Engineer: How does a small helical binder grip a surface that mixes acidic side chains with exposed aromatic rings? That is the problem at this site on a DUF7716 domain-containing protein from Gammaproteobacteria.

The target: MKGVLKEIIDQIESLEWDHFLYVARGELTLDSPVAVIEDDGVSETFEGMPYFLSVQDVQSIAENLHAQINNPGPSLILEAIKHYHANDAFIQVQG

The starting minibinder: SEEIERELYEILSRIAEILQIYLEEVPEPDPHLEDLLQRIRGLLELAERDPEKRERYLRIGIREAMEKETVRQIVEDYLRRNQ

Backbone model:
């Protein structure tokens, strides 16, 4: 599956749990190119895009965020994903 | 092969055990580590039941765990102390 991050974020719950996200290098935005691939779990790149996170990671991130915020929008979900990738921790959103 | 799958299973099982010990020792365990441990245990269970995908599930678990710097540090510290 290929597309942009917003499309992946809009359908997180329907993604295959054992797939992996490969995202274009550079600043991550809702328009960043992404591929969601059923691979062997060892490939470092797909079509020049580096491995980013697993679908399980992204699903856990979304679940954690929904427990904190009612109906988070795609931009906040993206921020939670970026936070997890950078910090090995779920984002803390109070307010 | 069966030898490779056994080695991968032992590696992932050891990672799970080390994470469990760490989480029991810390006063406020990180939720993401508890979530990860649950996912690793699920992958071990799937590997036991599905010979066709056994190696794949084990490699997924090892990748997901060892890509996280905090997990690498926990595992390395444990192994160093218990040499």
């Amino acid at each position: 599956m290929k597309g942009v991050l917003k499309e992946i974020i809009d359908q997180i719950e329907s993604l295959e749990w054992d797939h992996f996200l490969y995202v274009a290098r550079g600043e991550l935005t809702l328009d960043s190119p992404v591929a969601v691939i059923e691979d062997d779990g060892v490939s470092e790149t797909f079509e020049g895009m580096p491995y980013f996170l697993s679908v399980q990671d992204v699903q856990s991130i979304a679940e954690n965020l929904h427990a904190q915020i009612n109906n988070p929008g795609p931009s906040l979900i993206l921020e939670a994903i970026k936070h997890y990738h950078a910090n090995d921790a779920f984002i803390q959103v109070q307010g | 092969s069966e030898e490779i799958e056994r080695e991968l299973y032992e590696i992932l099982s050891r990672i799970a055990e080390i994470l469990q010990i760490y989480l029991e020792e810390v006063p406020e365990p990180d939720p993401h580590l508890e979530d990860l441990l649950q996912r690793i245990r699920g992958l071990l269970e799937l590997a036991e039941r599905d010979p066709e995908k056994r190696e794949r599930y084990l490699r997924i678990g090892i990748r997901e765990a060892m890509e996280k710097e905090t997990v690498r540090q926990i595992v390395e510290d444990y192994l160093r102390r218990n040499q």

Analyst: Every structure and binding effect here is computed, not measured. Each design is compared with the template, the best sequence so far.

Engineer: The binder's Arg39, in helix 2, touches target Gln56 and forms a salt bridge with target Asp57. Its Arg59, in helix 3, touches target Val42. What is the expected effect of Arg39Met with Arg59Asn?

Analyst: Binding is expected to diminish greatly, and no reliable pose emerges. Losing positive charge against an acidic surface may be responsible, but the two replacements cannot be separated.

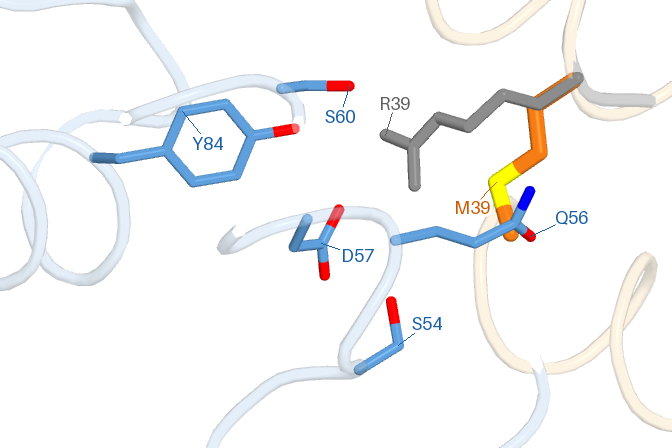
Arg39Met overlaid on the template's pose, with the old side chain gray, the new one orange, and target residues including Gln56 and Asp57 blue. Each close-up shows one of several predicted models, with close polar atoms joined by dashes; the text counts only contacts that most of the models share.

Engineer: Binder Glu67, in helix 3, rests against target Tyr51. If we introduce Glu67Thr, should we expect improvement?

Analyst: Yes, a large improvement is expected, and this becomes the template. Threonine keeps that contact, so the gain may come from shedding a negative charge near an acidic target.

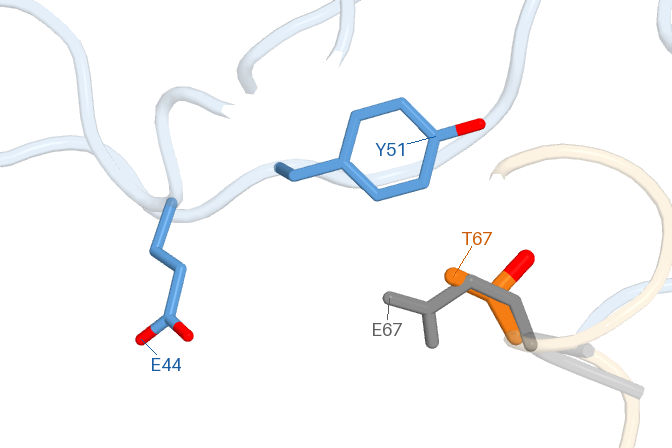
Glu67Thr beside target Glu44 and Tyr51.

Engineer: In helix 3, binder Tyr57 touches target Trp17, while binder Glu64 hydrogen-bonds to target Ser54 and touches target Gln56. Is Tyr57Trp with Glu64Lys tolerated?

Analyst: No, predicted affinity falls. Tryptophan still meets Trp17 and lysine bonds to Ser54 and Gln56, but binder Ile60 leaves target Phe20 as nearby contacts shift. Either replacement could be responsible.

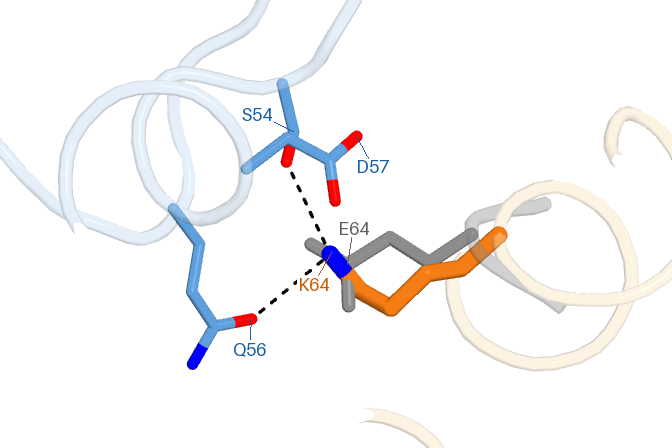
Glu64Lys with target Ser54, Gln56 and Asp57.

Engineer: Binder His32, in helix 2, touches target Asp88, Ala89 and Phe90, hydrogen-bonding to the Asp88 backbone. True or false: His32Lys weakens binding.

Analyst: False; predicted binding barely shifts, and the template stays. Lysine keeps the backbone bond and adds a salt bridge to Asp88, perhaps offset by the cost of ordering a flexible chain.

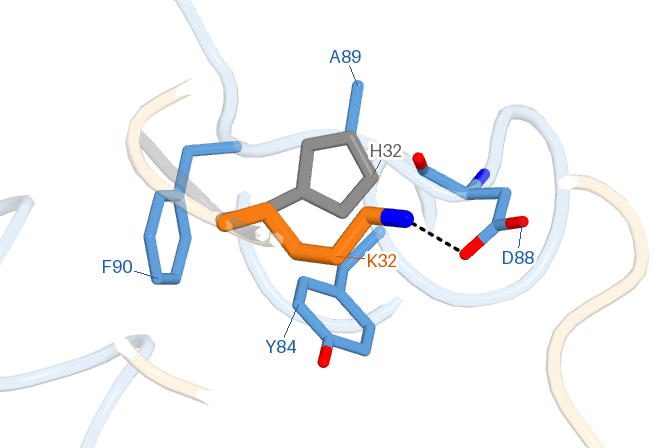
His32Lys among target Tyr84, Asp88 and Phe90.

Engineer: Is His32Glu, replacing that same histidine, expected to increase affinity?

Analyst: No; a large decrease is expected, with no dependable pose. The carboxylate is probably repelled by target Asp88.

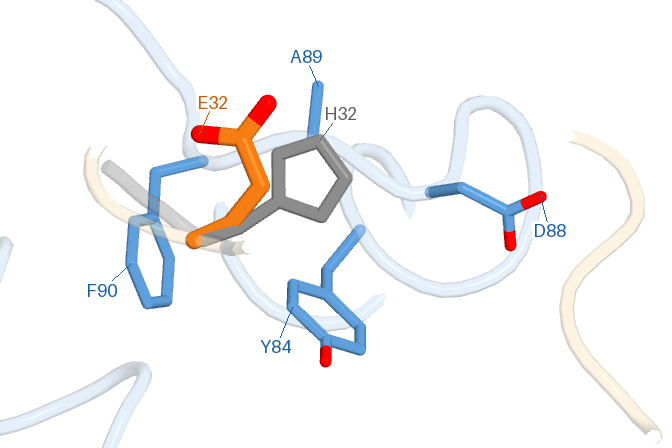
His32Glu near target Asp88, Ala89 and Phe90.

Engineer: In this template, binder Arg39 bonds to the backbone of target Gln56 besides pairing with target Asp57. Explain what Arg39His does.

Analyst: It severely impairs modelled binding and leaves the pose uncertain. Histidine, shorter and mostly neutral, probably cannot reproduce those interactions.

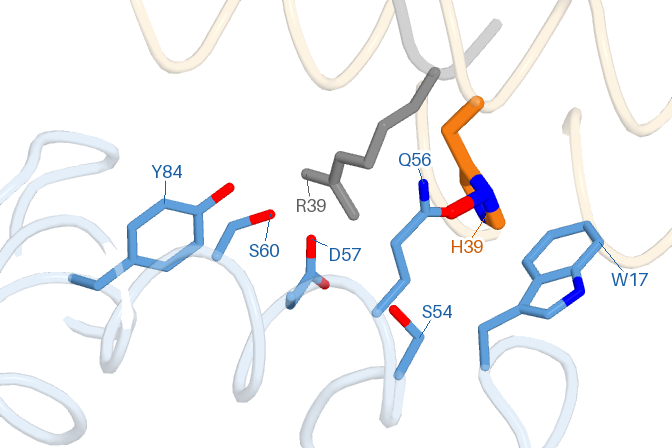
Arg39His with target Gln56, Asp57 and Ser60.

Engineer: Take binder Arg39 again, with binder Glu64, the partner of target Ser54. What should Arg39Lys plus Glu64Ala do?

Analyst: They are expected to diminish binding sharply. Lysine touches target Gln56 and bonds to target Ser60 but lacks the salt bridge, while alanine makes no lasting contact. Both losses may contribute.

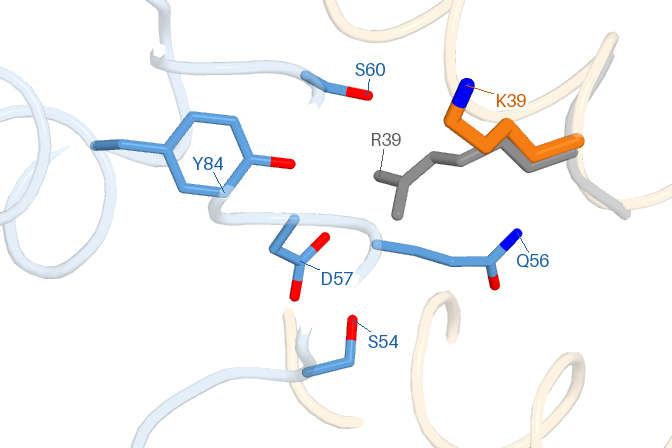
Arg39Lys beside target Gln56, Asp57 and Ser60.

Engineer: If we introduce Arg39Lys alone, opposite target Asp57, should the binder improve?

Analyst: No, expect a steep decline. Here lysine retains both the salt bridge and the backbone bond, so the contacts explain little. Arginine's broad, flat guanidinium group may provide a fit that charge alone cannot.

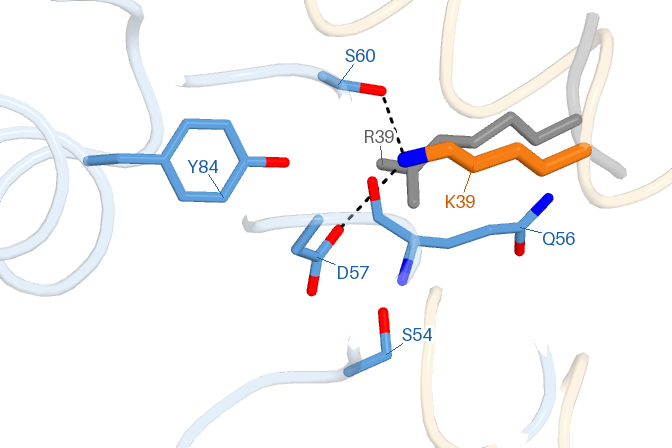
Arg39Lys with target Ser54, Gln56, Asp57 and Ser60.

Engineer: Binder Arg63, in helix 3, lies against the target's Phe20 and Tyr51, and hydrogen-bonds to its Tyr22 and the backbone of its Gly41, Val42 and Ser43. Is Arg63Phe tolerated?

Analyst: No, a loss of affinity is predicted. The ring still meets Phe20, Gly41 and Tyr51, but it cannot make the hydrogen bonds, which likely explains the loss.

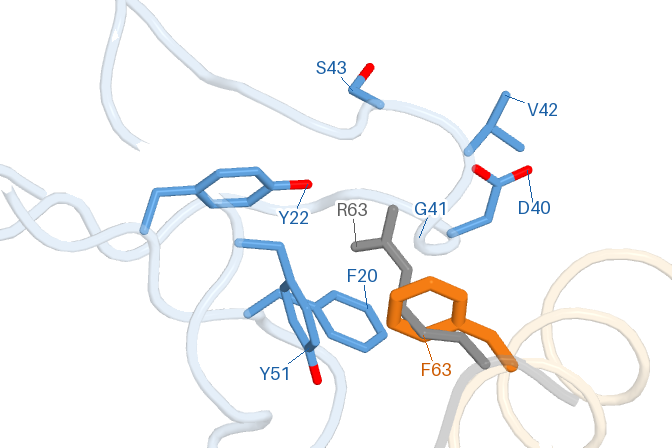
Arg63Phe among target Phe20, Tyr22, Gly41 and Tyr51.

Engineer: Binder Tyr57 leans on target Trp17. True or false: Tyr57Lys makes a weaker binder.

Analyst: True, it is predicted to be much weaker. Lysine still touches Trp17 and gains a salt bridge to target Asp18, but that apparently cannot replace an aromatic ring against the indole.

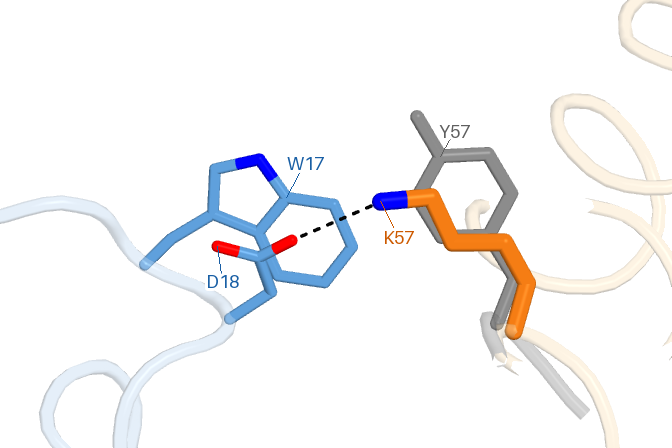
Tyr57Lys beside target Trp17 and Asp18.

Engineer: Back at binder Arg63, which bonds to the target's Gly41 loop, is Arg63Tyr expected to increase affinity?

Analyst: No; a large decrease is expected, and the binder has no convincing placement. A rigid ring with a hydroxyl probably cannot match arginine's spread of hydrogen-bond donors.

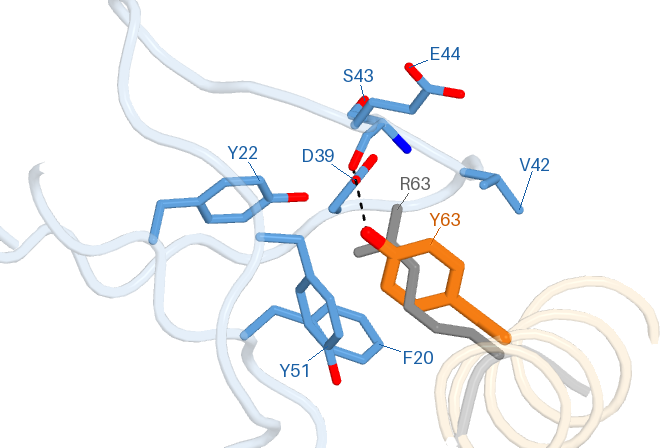
Arg63Tyr with target Phe20, Tyr22, Val42 and Tyr51.

Engineer: Explain what Arg63Ile does at that same loop contact.

Analyst: It impairs predicted binding. Isoleucine touches only target Phe20 and Gly41, again suggesting that nonpolar contact is insufficient here.

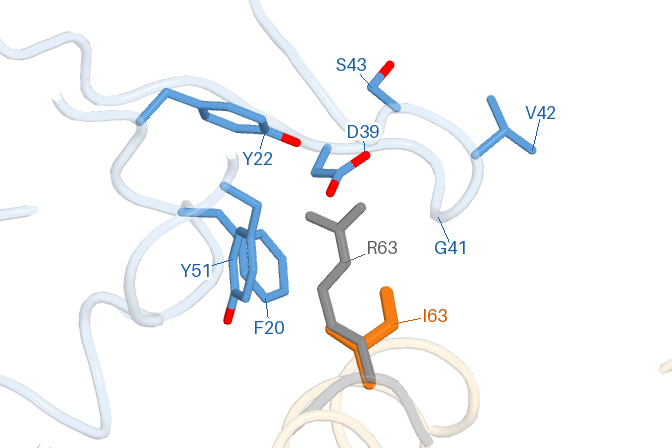
Arg63Ile near target Phe20, Gly41 and Tyr51.

Engineer: Binder Lys68, in the loop after helix 3, forms a salt bridge with target Asp57 and touches target Tyr84. What is the expected effect of Lys68Met?

Analyst: Binding is expected to diminish greatly, without a trustworthy pose. Methionine is similar in length but neutral, which points to the charge as important.

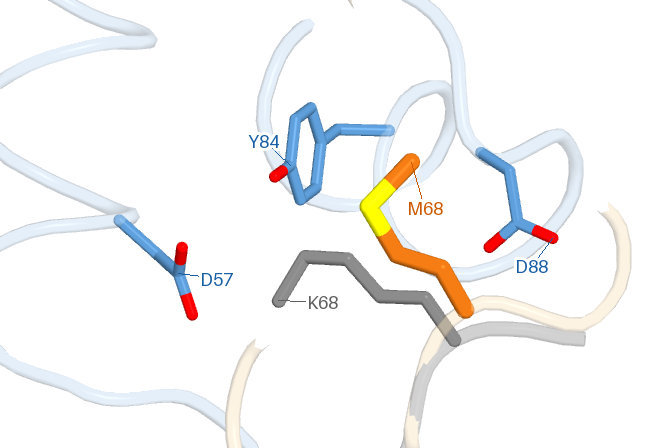
Lys68Met with target Asp57, Tyr84 and Asp88.

Engineer: Binder Pro27 sits in a loop without stable target contact, and binder His32 bonds to target Asp88. Should Pro27Gly with His32Glu improve binding?

Analyst: No, expect a decline. Glycine stays out of contact. Glutamate touches target Ala89 and Phe90 and bonds to the latter's backbone, while binder Pro31 loses Phe90. Repulsion from Asp88 may again contribute.

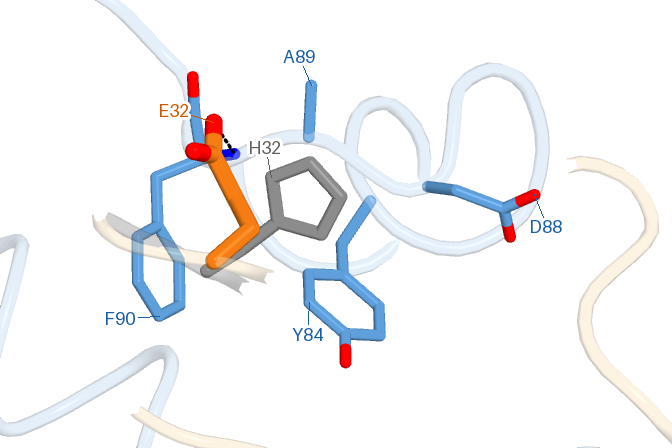
His32Glu beside target Asp88, Ala89 and Phe90.

Engineer: Binder Glu64 bonds to target Ser54, and the backbone of binder Glu69, in helix 4, bonds to target Asp88. Is Glu64Asp with Glu69Asp tolerated?

Analyst: Yes, and predicted affinity even improves, making this the template. Both bonds persist, although the new aspartates lie near like charges, target Asp57 and Asp88. The contacts do not explain the gain, and neither replacement can be credited alone.

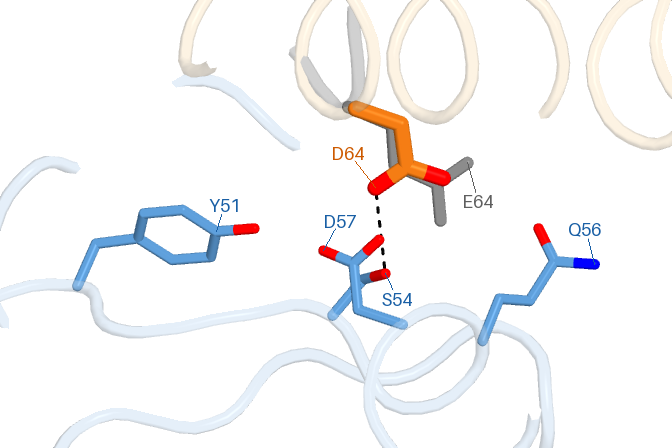
Glu64Asp with target Ser54, Gln56 and Asp57.

Engineer: Binder Ile4, in helix 1, has no persistent target contact. True or false: Ile4Glu weakens binding.

Analyst: False; computed binding hardly moves, probably because glutamate also stays off the interface. The template keeps isoleucine.

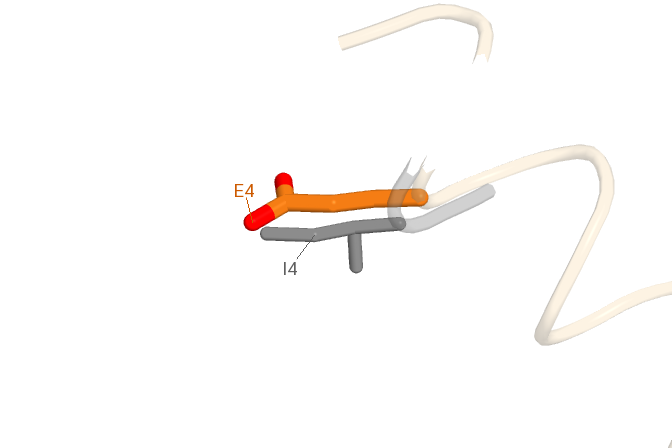
Ile4Glu, with no target residue near enough to draw.

Engineer: Binder Leu43, in helix 2, touches target Trp17, and binder Lys68 pairs with target Asp57. Is Leu43Gln with Lys68Met expected to increase affinity?

Analyst: No; a large decrease is expected, with the pose unresolved. Lys68Met is very costly alone in an earlier template, so the glutamine's share is unknown.

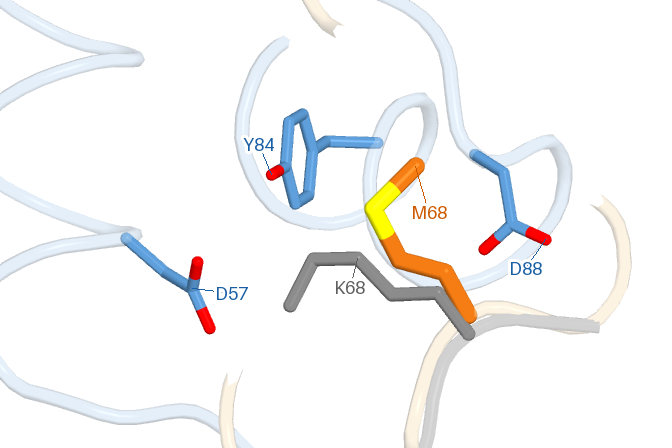
Lys68Met overlaid on the template's pose, near target Asp57, Tyr84 and Asp88.

Engineer: Binder His32 still bonds to target Asp88 and touches target Ala89 and Phe90. Explain what His32Ala does.

Analyst: It enhances predicted binding and is carried forward. Alanine gives up Asp88 but keeps Ala89 and Phe90, and binder Asp69 no longer crowds the charge of Asp88. A small side chain may let neighbouring residues settle more comfortably.

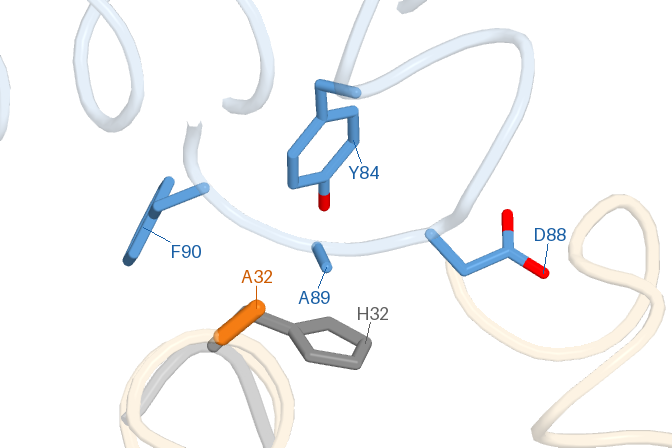
His32Ala with target Asp88, Ala89 and Phe90.

Engineer: Which design ranks highest overall?

Analyst: The one carrying His32Ala, Glu64Asp, Glu67Thr and Glu69Asp. It is predicted to bind far better than the start, with a confidently modelled interface.

Its sequence: SEEIERELYEILSRIAEILQIYLEEVPEPDPALEDLLQRIRGLLELAERDPEKRERYLRIGIRDAMTKDTVRQIVEDYLRRNQ

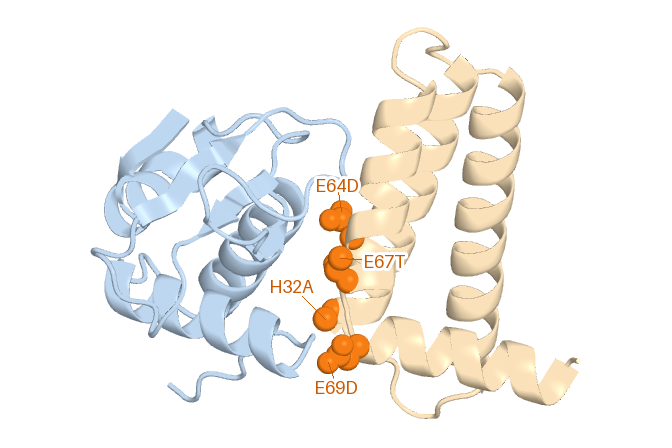
The whole final complex, target pale blue and binder pale orange, with side chains that differ from the start as orange spheres.

Engineer: What does this target want from a binder?

Analyst: The predictions favor precisely placed positive charges: binder Arg39 and Lys68 at target Asp57, and binder Arg63 bonding to the target's Gly41 loop. Charge alone is not enough, since even lysine falls well short at binder position 39.

They also favor an aromatic ring at binder position 57, joining the binder's Leu43 and Leu46 around target Trp17. Elsewhere on the binder, shorter side chains do well: alanine at 32, threonine at 67, and aspartates at 64 and 69, assessed only as a pair.

On the binder, they argue against glutamate at 32 or 67, lysine at 57, and neutral replacements for Arg39, Arg63 or Lys68. An extra salt bridge does not by itself bring better predicted binding.